The target is a bacterial protein containing DUF1330, a domain of unknown function. The site is a face where a helical stretch meets neighboring strands and loops, mixing nonpolar and charged side chains. The binder is a helical miniprotein of 94 residues. All structures and binding effects described here are computed, not measured in a laboratory.

Target sequence: MASAYIVFVRERSVDGDALAHYSALVPPTFAGRNVNFHVAYGRQEVLEGPKADGVVVLEFESWDEARRWYDSPEYQAAIPVRQGGATFRAILVEGTA

Starting binder: NKKKQLILFMLFELVDIAGFYNGDLEEDEEFEEAKEEFREKVEEAVENNPGVKSLEKVMEAFIEALEDIGDEDIAKKAKKIFKKNLKVIKKLLQ

Predicted structure:
């Protein structure tokens, strides 16, 4: 089973307090899950296209595991808070291995 | 070492949010250096002995750097979000 990744691109931030609230809600959502953080708001440069305020790349064991996390009640409850803080692109993608 | 990754992720996210409060400090060399130093010190603290106290010291040093290169109000907002989120970090360390 190939690994799967969720790429979050924060495109336009509007409410830092909402983003900070979201930040506090997220760690418990990973409890009992095998998630690797490859990119967490590291140094970035947009080489082409619109500005991005930040990038996160998460790795899950499989597509189904990524879906289960994203669809979990705990994470779903955090999404409105995140969206109140910024616009995001959240893209689930299958890895090569 | 999933606990270490979660702590790093959370702290890096808070630093990114602090950057947002700094407004138009995109491409600010001093701010980017402060973020890089914060990342290094947090990684070192988590690696060697991730006690809450050592992480608090690193967070305070970053807040002081924000005060030096940014606006006093922005550093105050960053301090508030770090303090609020420290509760979650303490729980992750248990």
């Amino acid at each position: 089973m190939a690994s799967a990744y969720i790429v979050f691109v924060r495109e336009r931030s509007v409410d830092g307090d909402a983003l900070a609230h979201y930040s506090a809600l997220v760690p418990p959502t990973f409890a009992g899950r095998n998630v690797n953080f490859h990119v967490a708001y590291g140094r970035q440069e947009v080489l082409e296209g619109p500005k991005a305020d930040g990038v996160v790349v998460l790795e899950f064991e499989s597509w189904d595991e990524a879906r289960r996390w994203y669809d979990s009640p705990e994470y779903q409850a955090a999404i409105p808070v995140r969206q109140g803080g910024a616009t995001f692109r959240a893209i689930l993608v299958e890895g090569t291995a | 070492n999933k606990k270490k990754q979660l702590i790093l992720f959370m702290l890096f996210e808070l630093v990114d949010i602090a950057g947002f409060y700094n407004g138009d400090l995109e491409e600010d060399e001093e701010f980017e250096e402060a973020k890089e130093e914060f990342r290094e010190k947090v990684e070192e603290a988590v690696e060697n002995n991730p006690g809450v106290k050592s992480l608090e010291k690193v967070m305070e040093a970053f807040i002081e750097a924000l005060e030096d290169i940014g606006d006093e109000d922005i550093a105050k907002k960053a301090k508030k979000i770090f303090k609020k989120n420290l509760k979650v970090i303490k729980k992750l360390l248990q």

At the outset, the binder's first helix runs from target Phe30 and Phe37 past Tyr41 toward Arg10 and Gly16, while its fifth helix lies along target Ala20, Ala24 and Pro27. Each variant is compared with the parent sequence, meaning the best design so far.

The first variant combines Y21K, R39H and L92M, and comes out level in the prediction. Binder Tyr21 hydrogen-bonds to target Gly16 and Asp17, whereas lysine finds no lasting partner. In the third helix, histidine gives up the hydrogen bonds from binder Arg39 to the backbone of target Ala40 and Tyr41. Met92 touches target Pro27 as leucine does. The lost bonds may matter little, and the parent sequence stays.

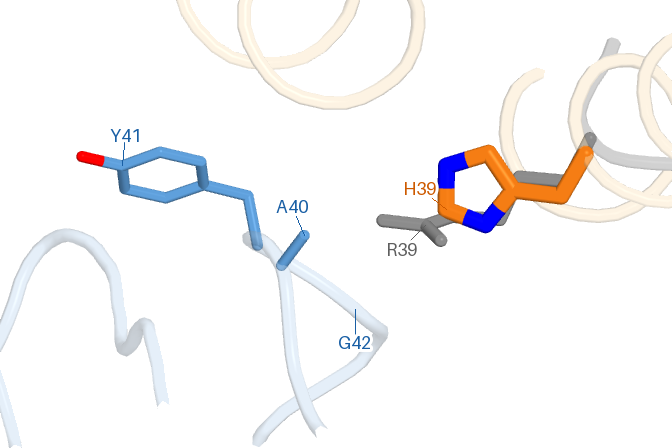
R39H beside target Ala40, Tyr41 and Gly42, with the old side chain gray, the new one orange and target residues blue. Only one of the repeated predictions is pictured each time, with dashes for its possible hydrogen bonds; the text goes by what most predictions agree on, which may be fewer bonds.

With I17E, predicted binding is weaker. Binder Ile17, in the first helix, nestles against target Gly16, Leu19 and Ala20, but the glutamate version cannot be placed on the target with confidence. Burying a charge on this nonpolar patch is probably costly, and the edit is dropped.

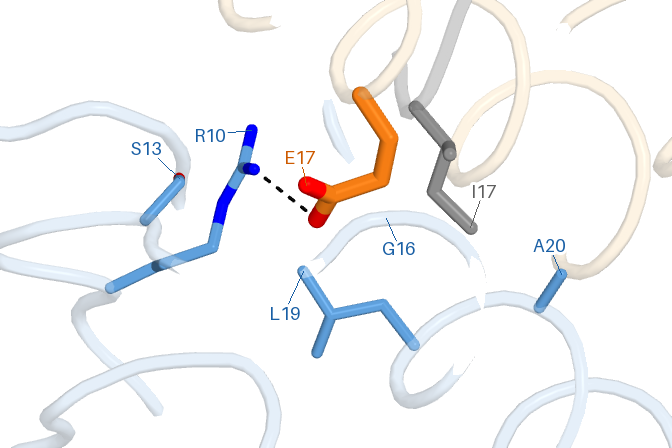
I17E with target Arg10, Ser13, Gly16, Leu19 and Ala20.

K84M comes out ahead in the prediction. Lys84, in the binder's fifth helix, has no stable partner, while methionine rests against target Ala20 and His21. Nearby, binder Lys80 gains a salt bridge to target Asp17, and binder Asn85 a hydrogen bond to the Ala20 backbone. A flexible, uncharged side chain seems to help this helix settle. This becomes the parent sequence.

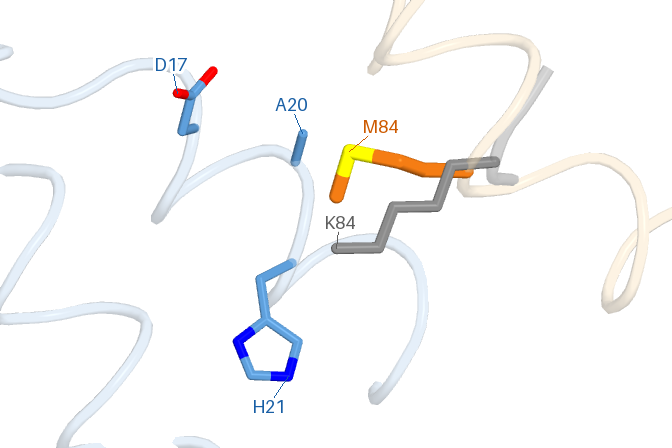
K84M with target Asp17, Ala20 and His21.

Together, F9M, E26L, E36Y and I81Q come out behind in the prediction. Binder Phe9 contacts target Phe37, Ala40 and Val56; methionine keeps Phe37 and reaches Phe30 but leaves the others. Leu26 cannot make glutamate's salt bridge to target Lys51. Tyr36 leans on target Arg43, Gln81 still touches target Ala20, and the newly gained bonds from binder Lys80 and Asn85 disappear. No single edit can be blamed, and none is kept.

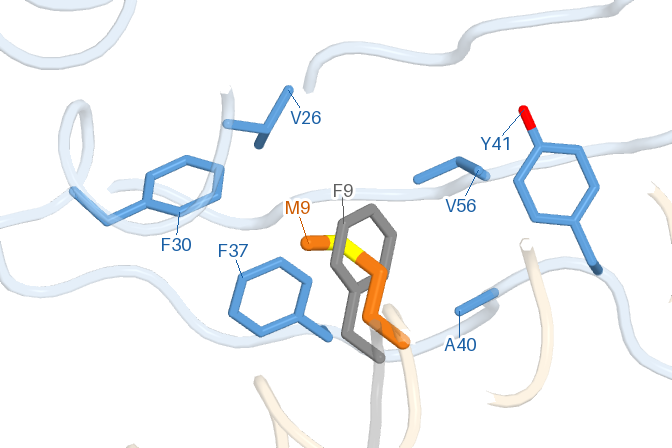
F9M with target Val26, Phe30, Phe37, Ala40, Tyr41 and Val56.

E26D leaves predicted binding essentially unchanged. The shorter acid, in the binder's second helix, no longer reaches target Lys51. That salt bridge therefore appears dispensable, as solvent-exposed ones often are. The parent sequence retains glutamate.

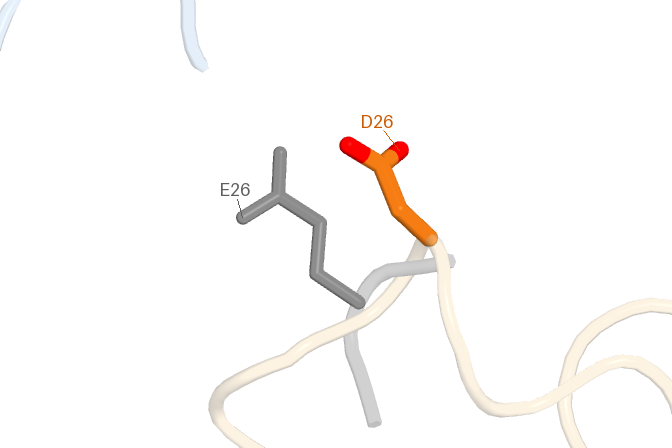
E26D, with the old binder laid onto the new pose and no target residue near enough to draw.

I17V gives weaker predicted binding. Valine, one carbon smaller, still meets target Gly16 and Leu19 but loses Ala20. Other contacts shift, including loss of the hydrogen bond from binder Glu13 to target Tyr41. Taken with the glutamate result, this suggests that position 17 needs sufficient size as well as nonpolar character, so isoleucine stays.

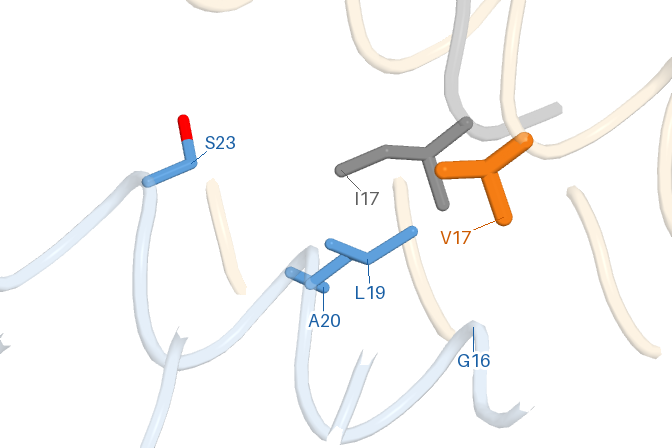
I17V with target Gly16, Leu19, Ala20 and Ser23.

For K80R, predicted binding is stronger. Both side chains form a salt bridge from the fifth helix to target Asp17, so the contacts alone do not explain the gain. Arginine's broad guanidinium group may pair better with the carboxylate. The edit joins the parent sequence.

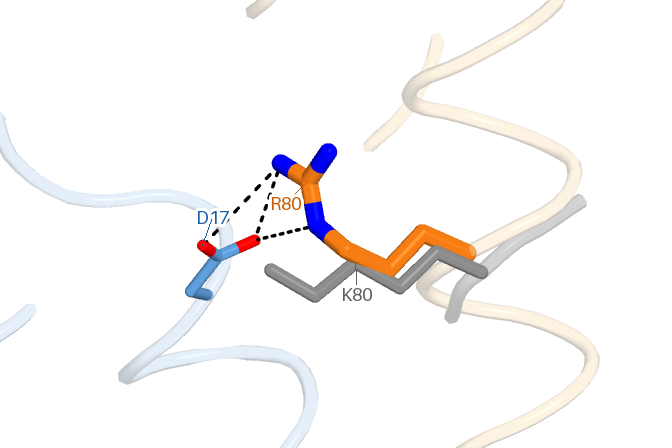
K80R with target Asp17.

The pair Q5H and V88W comes out far behind in the prediction. Histidine still lies against target Phe37 but lacks the hydrogen bond that binder Gln5 makes to its backbone. Binder Val88 sits over target Ala24 and Pro27, whereas tryptophan shifts to Pro27 and Pro28. Binder Glu13 also loses its hydrogen bonds to target Ser23 and Tyr41. The bulky ring may disturb the fit, though either edit could be responsible. Both are discarded.

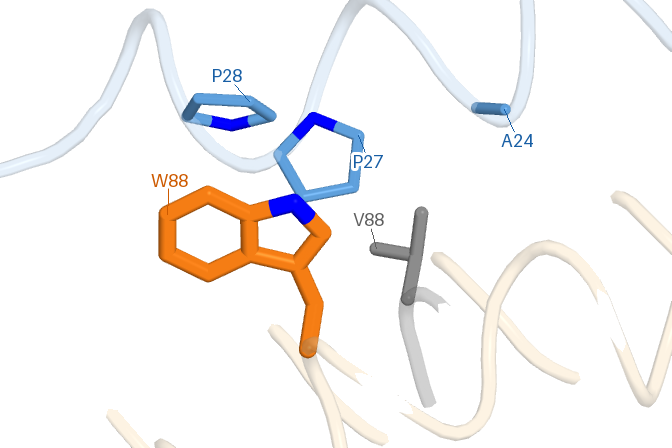
V88W with target Ala24, Pro27 and Pro28.

E13D comes out about even in the prediction. Like glutamate, aspartate hydrogen-bonds to target Ser23 and touches Tyr41, but it trades the hydrogen bond to Tyr41 for a salt bridge to Arg10. This polar spot seems to accept either acid, and the parent sequence is unchanged.

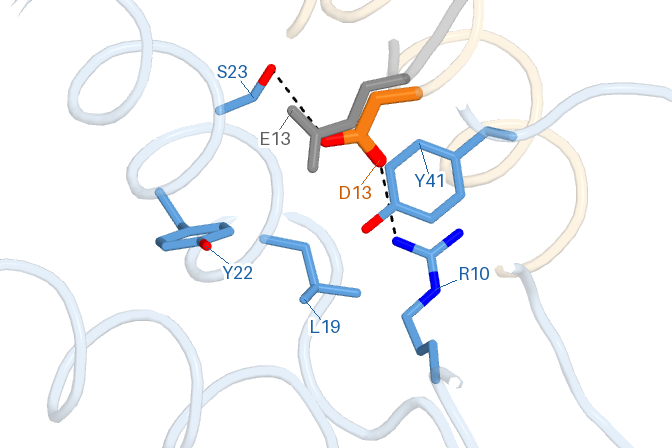
E13D with target Arg10, Leu19, Tyr22, Ser23 and Tyr41.

With R80P and L92I, predicted binding is much weaker. In the parent sequence, binder Arg80 pairs with target Asp17 and binder Leu92 touches Pro27; the variant has no reliable bound arrangement. Proline removes the charge and tends to break helices, making it the likelier cause, although the edits are not tested apart. Neither is kept.

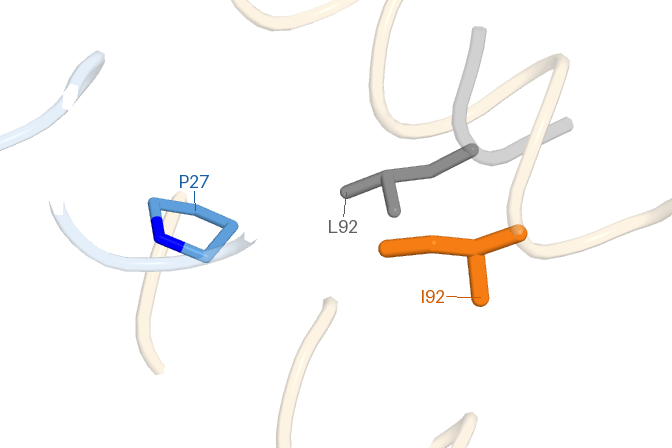
L92I with target Pro27.

I81Y comes out ahead in the prediction. Binder Ile81 touches only target Ala20, while tyrosine spreads across Gly16, Asp17 and Ala20 and hydrogen-bonds to the side chain and backbone of Asp17. Small target residues plausibly leave room for a flat ring with a polar tip. Binder Ile17 loses its Ala20 contact along the way. Tyr81 is carried forward.

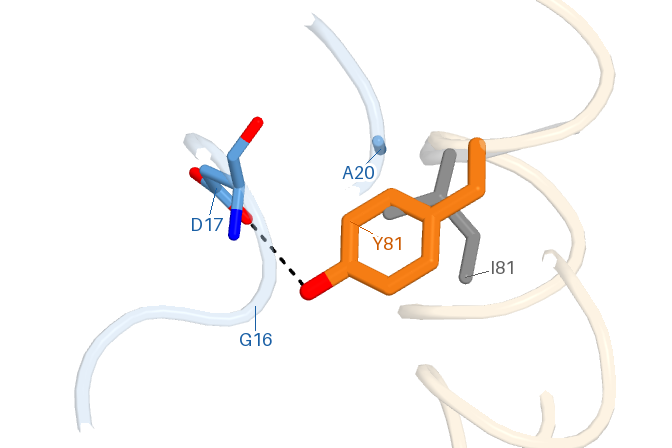
I81Y with target Gly16, Asp17 and Ala20.

M10I with F20S yields stronger predicted binding. Both are in the first helix. Isoleucine preserves methionine's contact with target Pro27. Binder Phe20 by now touches only target Ser13, and serine instead hydrogen-bonds to Arg10, while binder Gln5 gains a bond to target Asn36. A small polar group may suit this edge better than a ring, but the credit belongs to the pair, which enters the parent sequence.

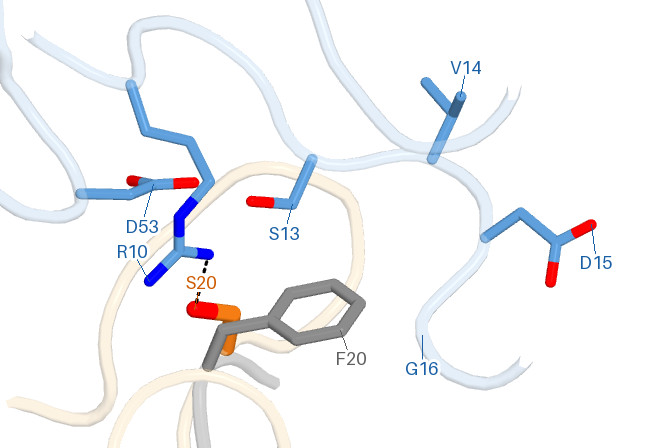
F20S with target Arg10, Ser13, Val14, Asp15, Gly16 and Asp53.

E60K makes no appreciable difference to predicted binding. Neither side chain, in the binder's fourth helix, holds a contact with the target, which probably explains why reversing the charge does so little. Glutamate stays.

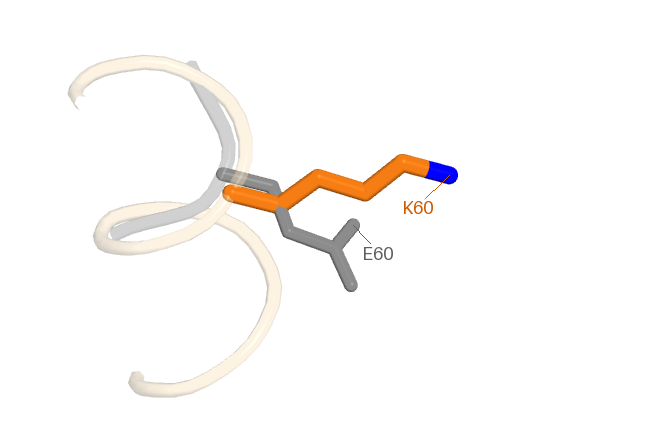
E60K, with no target residue near enough to draw.

The combination F9Y, Y21Q, P50L and E56L comes out ahead in the prediction. Tyr9 keeps phenylalanine's current contacts with target Val26, Phe37, Tyr41 and Val56, and adds Ala40. Binder Tyr21 has by now drifted out of contact, and glutamine only grazes target Ser13. Positions 50 and 56 of the binder engage nothing on the target before or after. Fuller aromatic packing is a plausible cause, though effects on the binder's own fold cannot be excluded. All are carried forward.

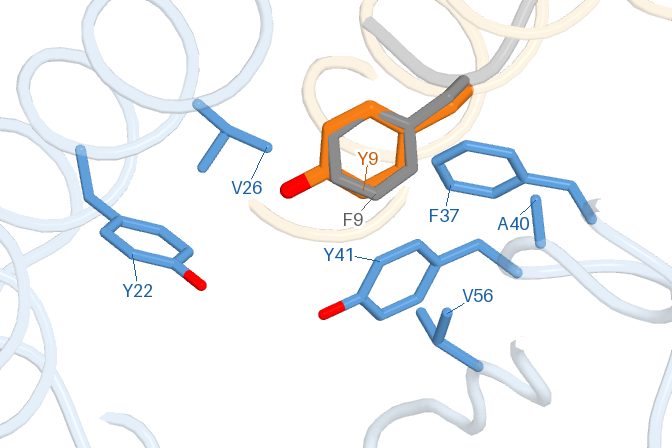
F9Y with target Tyr22, Val26, Phe37, Ala40, Tyr41 and Val56.

Predicted binding is weaker with L6F. Binder Leu6 fits among target Pro27, Phe30 and Phe37. Phenylalanine exchanges Pro27 for Val35, and binder Lys2 loses its own contact with Val35. The rigid ring may crowd a space that leucine fills well, so the edit is set aside.

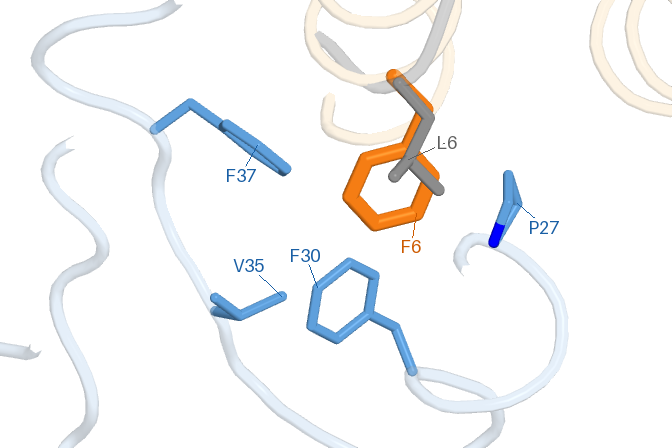
L6F with target Pro27, Phe30, Val35 and Phe37.

K2L, D16S and E29P together give stronger predicted binding. Binder Lys2 hydrogen-bonds to the backbone of target Phe30 and Arg33; leucine gives up those bonds, keeps Val35 and adds nonpolar contact with Phe37. Ser16 replaces aspartate's salt bridge to target Arg10 with hydrogen bonds to Arg10 and the Asp53 backbone, still touching Tyr41. Position 29 remains out of contact. Leucine may extend the nonpolar patch and serine may sit more easily near acidic Asp53, but their shares are unknown. The set is kept.

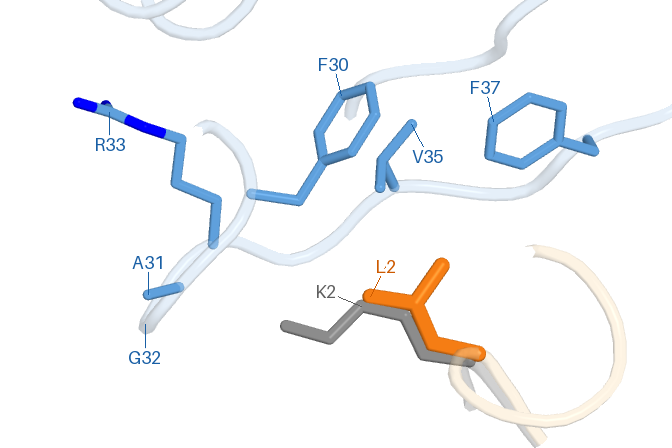
K2L with target Phe30, Ala31, Gly32, Arg33, Val35 and Phe37.

This variant is the best overall, with a confidently modelled interface and far stronger predicted binding than the starting design.

Final binder: NLKKQLILYILFELVSIAGSQNGDLEEDPEFEEAKEEFREKVEEAVENNLGVKSLLKVMEAFIEALEDIGDEDIAKKAKRYFKMNLKVIKKLLQ

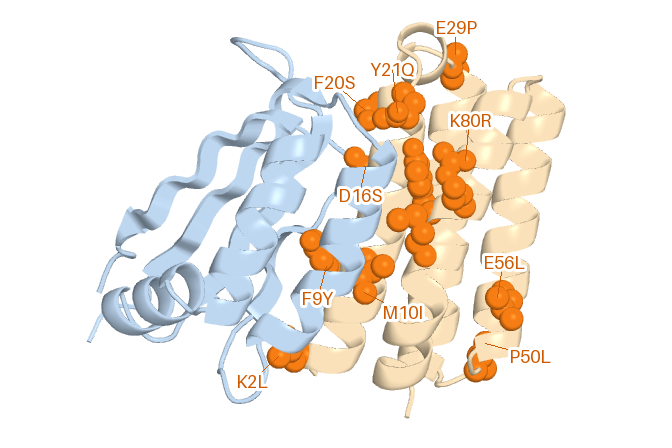
The final complex, with the target pale blue, the binder pale orange and side chains that differ from the start as orange spheres.

The predictions favor an interface carried by the binder's first and fifth helices. In the first, they favor leucine at 6 and an aromatic ring at 9 against the nonpolar surface around target Phe37, either acid at 13 near Ser23, and isoleucine at 17 against Gly16 and Leu19. Leucine at 2 and serines at 16 and 20, on the side near target Arg10, also belong to favored designs, though only as parts of combined edits.

In the fifth helix, the best-isolated gains surround target Asp17 and Ala20: arginine at 80 for the salt bridge, tyrosine at 81 for flat packing and methionine at 84 for nonpolar contact. Compact Val88 and Leu92 cover target Pro27.

The predictions disfavor a charged or smaller side chain at binder position 17 and phenylalanine at 6. Less certainly, they warn against proline at 80, tryptophan at 88, and losing the ring at 9 or the backbone hydrogen bond from Gln5. Binder positions 26 and 60 appear to matter little.